Our target was a phosphoribosyltransferase domain-containing protein from an unclassified member of the Flavobacteriaceae, and the sequence used may represent just one domain of it.

The target sequence: MKDMKNYHFTIDEMHEALINIKKQINKTEWFPEQILSVNRGGCVPGVYLSHAINVPHKVLDVQLRYDNNNPNLEVLRKSIISSSNILIIDDINDTGATFEFIKKSYDSRVTNIRYAALIDNISSSFKVNFRGKKIDKSLDSTWIIFPWEKEMG

The site was a patch where a helix bearing the target's I80 and I81 lay beside a loop bearing D107, R109 and V110. Against it stood a helical minibinder of 67 residues.

The starting binder: MTEKERKKERLIREFEAEYDKLKRVGKYIREGNDTEETREIYRGAGQRVNELKVQIKEIIAEIKAEQ

The two are predicted to dock like this:
């Protein structure tokens, strides 16, 4: 059994990761009209990115935990109506399950959705378009602790 | 409700119907029912959804211009 190590991801590292994501977007001919952050962990980087690239932000509530029976795709559906280029962002692309669920809910024929993660596990089943930092959990089972996950008080 | 707002609501309802059709036929094709007929239906639904997106954007702009 591999030893688990904790890595405390800092706010400064988040800013650096978002700068990397912004640079990657700017190297393409694609630019988002709308940012959708995956609730909850995606919301913090999503709001920061929204300000950094001046793009509207909304929250996509699609948790796939075993205790969530009602993922809500309404925000995505409404965004597809009004926007062609949509960026979906989360804090980490770990297994890829959340991104796969979202991707299966729409048809790429009528929307041009791309995906970003602050931290991209390259052994994930889902390949994001933009990433802040790469990790490989097949080689190193480090546990990422984000700054908004710290206990307050 | 204004005549333009009523038109917007009609367009959105049509969009939702065509979008659901597009997803259903796309799934049907991926499940092994890939024929000339199913491809034609799929292509037509996609084209109509994209036309509706344009029309909805236009009517929203017209409504805002009147405010």
């Amino acid at each position: 059994m591999k030893d688990m190590k904790n890595y405390h991801f800092t706010i400064d590292e988040m800013h650096e990761a978002l700068i990397n994501i912004k640079k990657q977007i700017n190297k393409t001919e694609w630019f988002p009209e709308q940012i959708l952050s995956v609730n909850r962990g995606g919301c913090v980087p999503g709001v920061y990115l929204s300000h950094a690239i001046n793009v509207p932000h909304k929250v996509l509530d699609v948790q796939l935990r075993y205790d969530n029976n009602n993922p809500n795709l309404e925000v995505l559906r409404k965004s597809i109506i009004s926007s062609s280029n949509i960026l979906i962002i989360d804090d980490i692309n770990d297994t890829g399950a959340t991104f796969e669920f979202i991707k299966k809910s729409y048809d790429s024929r009528v929307t041009n959705i791309r995906y970003a993660a602050l931290i991209d596990n390259i052994s994930s089943s889902f390949k994001v378009n933009f990433r802040g930092k790469k990790i490989d959990k097949s080689l190193d089972s480090t546990w990422i602790i984000f700054p908004w996950e710290k206990e307050m008080g | 409700m204004t005549e333009k707002e009523r038109k917007k609501e009609r367009l959105i309802r049509e969009f939702e119907a065509e979008y659901d059709k597009l997803k259903r036929v796309g799934k049907y094709i991926r499940e092994g029912n890939d024929t000339e007929e199913t491809r034609e239906i799929y292509r037509g639904a996609g084209q109509r959804v994209n036309e509706l997106k344009v029309q909805i954007k236009e009517i929203i702009a017209e409504i805002k211009a009147e405010q």

From the binder's first helix, F15 rested on the target's I81, Y19 on V110, and L22 on D107 and V110. From the second, Y42 hydrogen-bonded to D107 and leaned on R109, V49 and N50 met V110, and I56 met I81. The binder's K53 hydrogen-bonded to the target backbone at I80, S83 and V110.

Every structure and binding change here was a model's prediction, not an observation. A script chose the mutations, making each variant from the best design so far, which I'll call the baseline. Mutations always refer to the binder.

We began with L22N+N50L, and predicted affinity fell sharply. Both original residues had touched the target's V110, and the variant could not be placed on the target with confidence. Making position 22 polar and position 50 nonpolar may have mismatched either one, but the pair could not be separated.

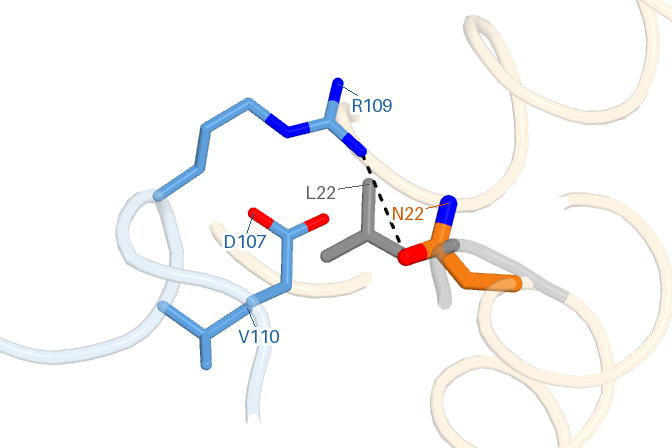
L22N beside the target's D107, R109 and V110, with the old side chain in gray, the new one in orange and target residues in blue. Only one of the repeated predictions is pictured each time, with dashes for its possible hydrogen bonds; the description keeps to bonds found in a majority of the models.

K23H+G46D ranked far lower than the baseline, with no reliable bound structure. K23 had only grazed the target's S105, and G46 had grazed R109 and V110. An aspartate might seem a good partner for R109, but it could also have forced a charge against nonpolar V110.

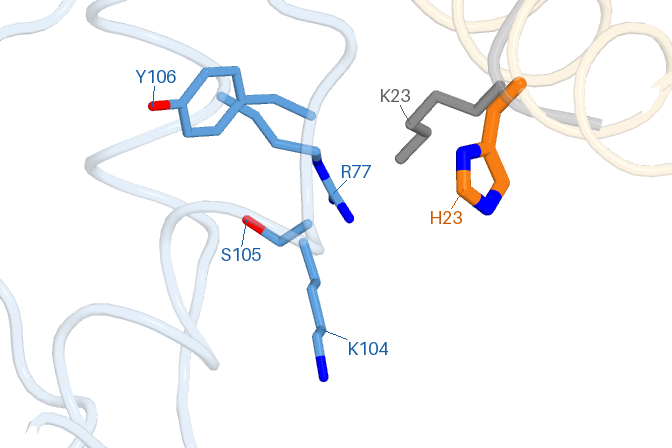
K23H with the target's R77, K104, S105 and Y106.

With E14F+K53A, the modelled interaction got much weaker and the binding mode became uncertain. E14 had made no lasting contact, whereas K53 had tied the target's helix and loop together through their backbone. Alanine has no side-chain donor for such hydrogen bonds, making K53A the likelier cause.

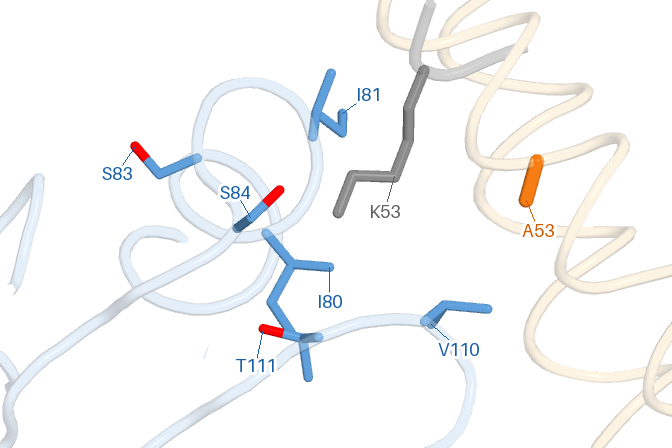
K53A, overlaid on the baseline pose, with the target's I80, I81, S83 and V110.

F15V+K57P was predicted to weaken binding greatly, and it gave no dependable pose. Valine offered less surface than F15 had laid against the target's I81. K57 had merely brushed S82, but proline there could have disrupted the binder's second helix.

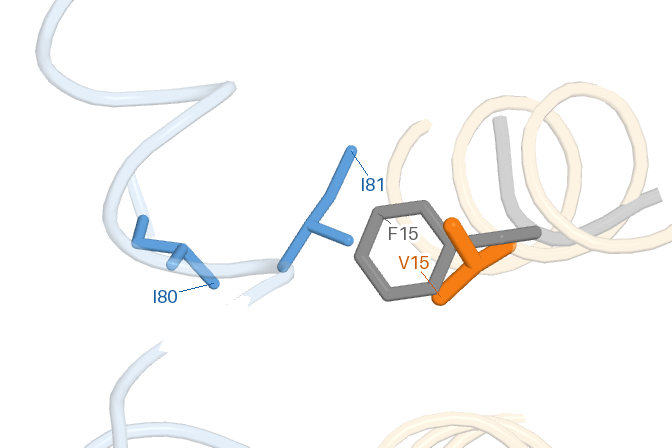
F15V, overlaid on the baseline pose, with the target's I80 and I81.

F15L+N50Q came out far behind in the prediction. Both mutations were chemically mild, yet the model could not settle on a complex. Perhaps leucine failed to cover the target's I81 as the ring had, or glutamine was too long for the space beside V110.

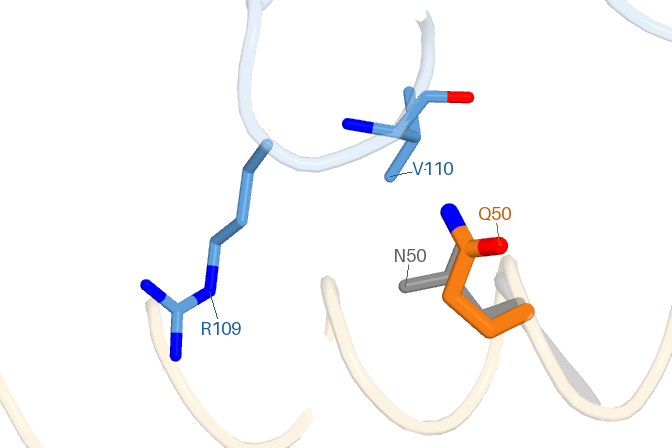
N50Q, overlaid on the baseline pose, with the target's R109 and V110.

For Y19W+N50H, predicted affinity dropped steeply. Both positions had lain against the target's V110, and both received larger side chains. Crowding was a plausible explanation, although no trustworthy structure emerged to show it.

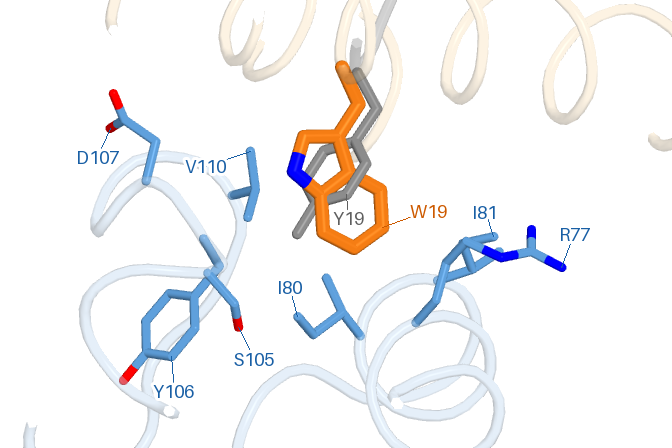
Y19W with the target's R77, I80, I81, Y106, D107 and V110.

F15N+N50F ranked much lower, again without a credible placement. In effect, the two residues traded places, leaving a small polar amide facing the target's I81 and a bulky ring beside V110. The composition was unchanged, so where each chemistry sat evidently mattered.

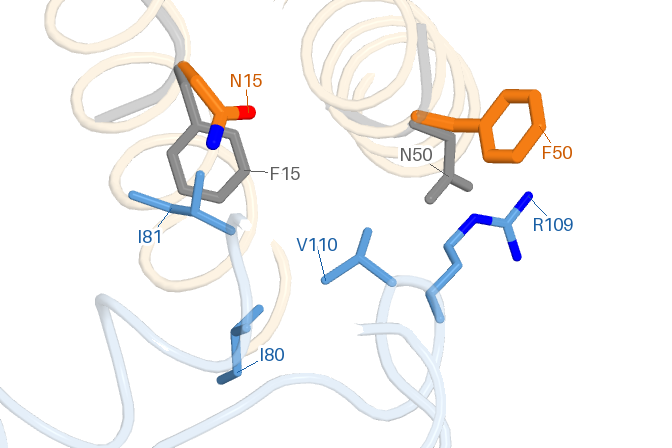
N50F and F15N, overlaid on the baseline pose, with the target's I80, I81, R109 and V110.

The modelled interaction was far weaker with F15R+R43F, whose position on the target remained unresolved. R43 had scarcely reached the target's R109, while F15R put a charge where a ring had covered I81. Every replacement of F15 so far had fared badly, suggesting a need for that ring, though each came with a second mutation.

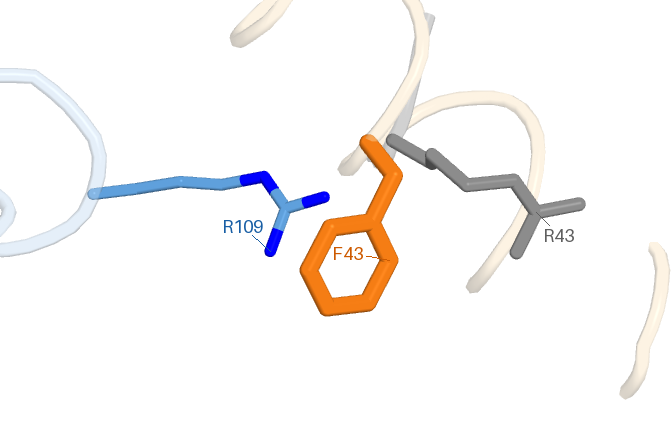
R43F, overlaid on the baseline pose, with the target's R109.

K23Q+Y42E was predicted to weaken binding, though less drastically, and its pose was also uncertain. K23's contact had been marginal, but Y42 had donated a hydrogen bond to the target's D107 and lain against R109. Glutamate removed both donor and ring, and may have repelled D107.

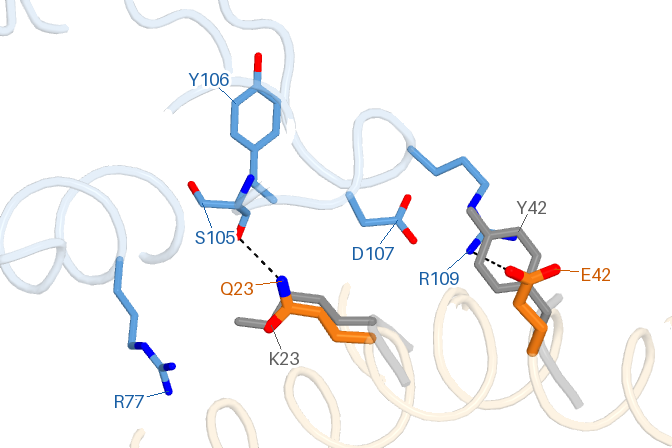
Y42E and K23Q with the target's R77, S105, Y106, D107 and R109.

L22A+R43F finished well behind the baseline in the prediction, with no convincing complex. Alanine probably could not fill the space that L22 had occupied against the target's D107 and V110. However, both variants containing R43F had now ranked far lower, so that mutation remained a suspect too.

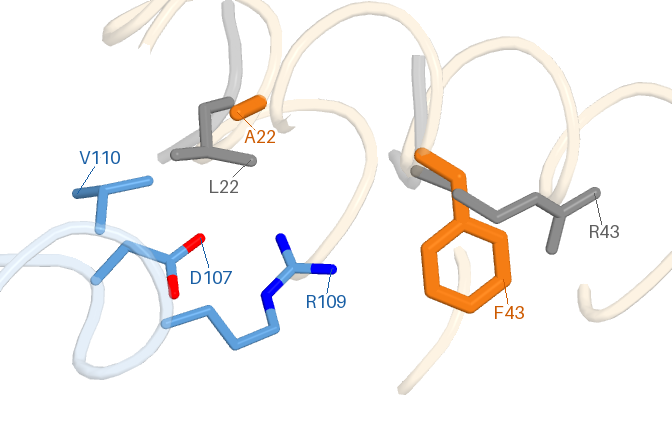
L22A and R43F with the target's D107, R109 and V110.

Predicted affinity fell a long way with L22R+I56F, and no bound arrangement was reliable. Arginine might in principle have paired with the target's D107, but it also brought positive charge near R109 and V110. Phenylalanine, meanwhile, may have been too large for I56's place against I81.

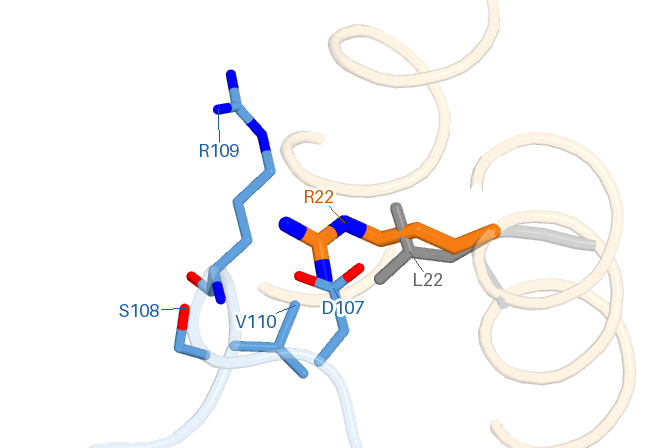
L22R, overlaid on the baseline pose, with the target's D107, S108, R109 and V110.

V49A+I60E ranked far higher and became the new baseline. Where V49 had pressed on the target's V110, A49 hardly touched it, and position 60 had no stable contact before or after. Elsewhere, the binder's Y19 gained a hydrogen bond to the D107 backbone, and L22 shifted from V110 to R109. A smaller residue at 49 may have let the helices settle differently, but the contacts did not fully explain so large a gain.

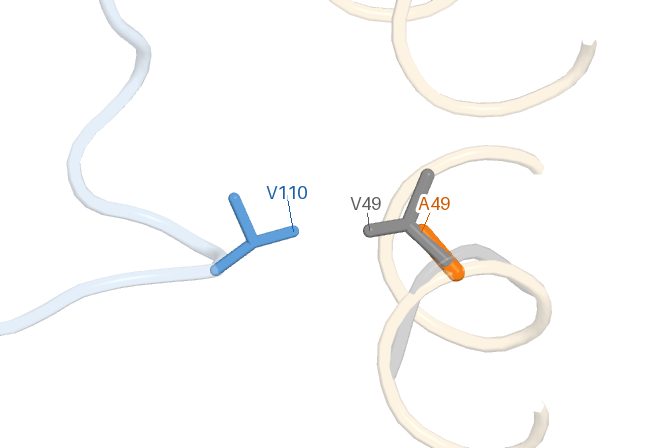
V49A beside the target's V110.

On that baseline, K23L+K57R was predicted to strengthen binding, and both mutations were kept. K23 had only skimmed the target's loop, whereas L23 sat against Y106 and D107. R57 retained the salt bridge to the target's E33 that K57 had by then formed, and added a hydrogen bond to the S82 backbone, as arginine's multiple donors allow. The binder's Y19 lost its bond to D107 but met R77. Either mutation could have supplied the gain.

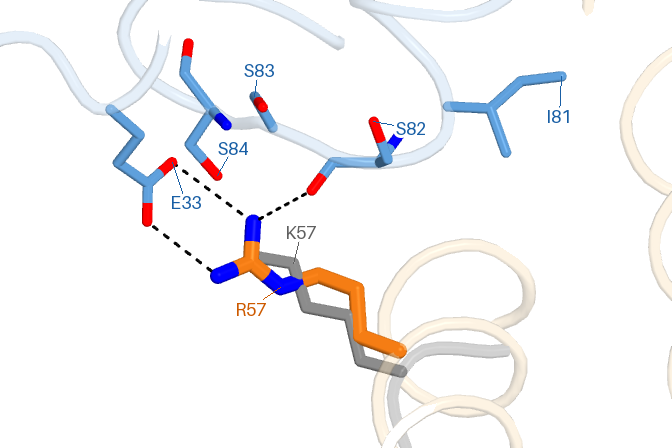
K57R with the target's E33, I81, S82, S83 and S84.

With L22A+E60K, the modelled interaction got weaker, so the baseline stayed. A22 barely reached the target's D107 and R109, on which leucine had rested, and K60 just brushed S82. The binder's Y42 lost its hold on D107, while Y19 moved from R77 to I80. A new salt bridge from the binder's E16 to R77 and a backbone hydrogen bond between Y42 and R109 apparently did not compensate.

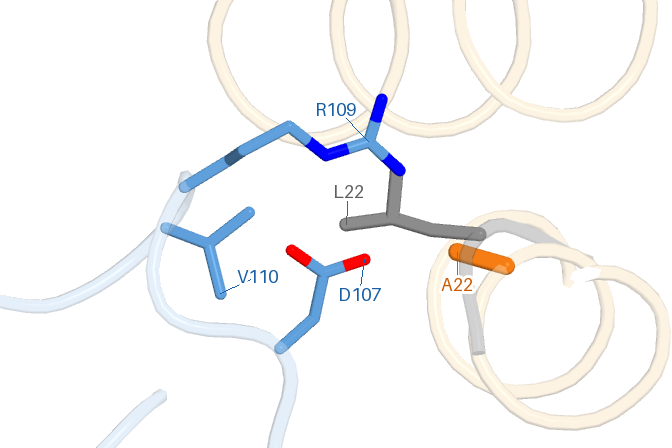
L22A with the target's D107, R109 and V110.

Y19F+E60K left predicted affinity about unchanged and was not adopted. F19 kept tyrosine's contacts with the target's R77, Y106 and V110 and added I80, while the binder's L23 reached S105. The ring thus seemed sufficient in this baseline. K60 made no consistent contact, and its presence in this neutral variant pointed toward L22A as the cause of the previous loss.

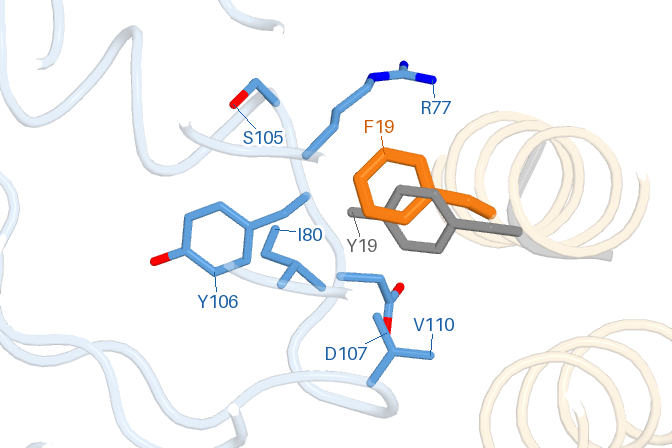
Y19F with the target's R77, I80, S105, Y106, D107 and V110.

G46L+V54A came out ahead in the prediction and replaced the baseline. Glycine had only grazed the target's V110, but leucine lay against R109, whose long side chain offers nonpolar surface. Position 54 stayed off the interface. The binder's Y19 regained its hydrogen bond to the D107 backbone, F15 reached V110 and R57 met S83. In exchange, Y19 left R77, L22 left R109, and Y42 lay less closely against D107. Leucine seemed to suit position 46 better than the earlier aspartate, though the baselines differed and neither was tested alone.

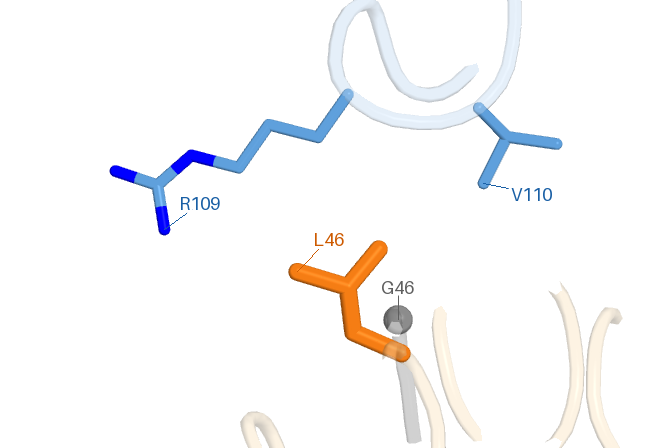
G46L with the target's R109 and V110.

That variant was the best overall. It carried K23L+G46L+V49A+V54A+K57R+I60E and ranked far above the start, with a confidently predicted interface.

The final binder: MTEKERKKERLIREFEAEYDKLLRVGKYIREGNDTEETREIYRGALQRANELKAQIREIEAEIKAEQ

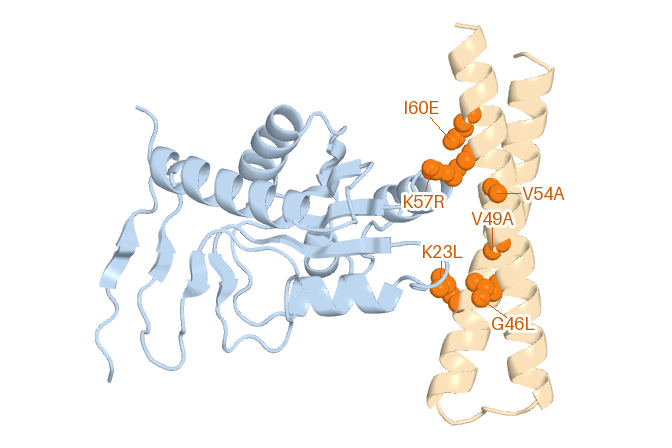
The whole final complex, with the target in pale blue, the binder in pale orange and side chains that differ from the start as orange spheres.

So what did this target want? The predictions favored nonpolar cover for its I81 and V110, supplied by the binder's I12, F15, I56 and an aromatic ring at 19. Along the target's loop from Y106 to R109, they favored leucines at binder positions 22, 23 and 46, with Y42 hydrogen-bonding to D107 and a small alanine at 49.

The favored polar residues had specific partners. The binder's K53 bonded to the target backbone at I80, S83 and V110, and N50 to that of R109. R57 engaged E33 and S82, D20 paired with R77, and E60 ended up bonding to S82, although its charge seemed negotiable.

Because mutations always came in pairs, the warnings remained inferences. The predictions disfavored replacing F15 or N50, shrinking L22 or making it polar, and removing the donors at 42 and 53. They also argued against an acid at 46, proline in the second helix, and bulkier rings at 19 or 56, where the binder already met the target's nonpolar patch.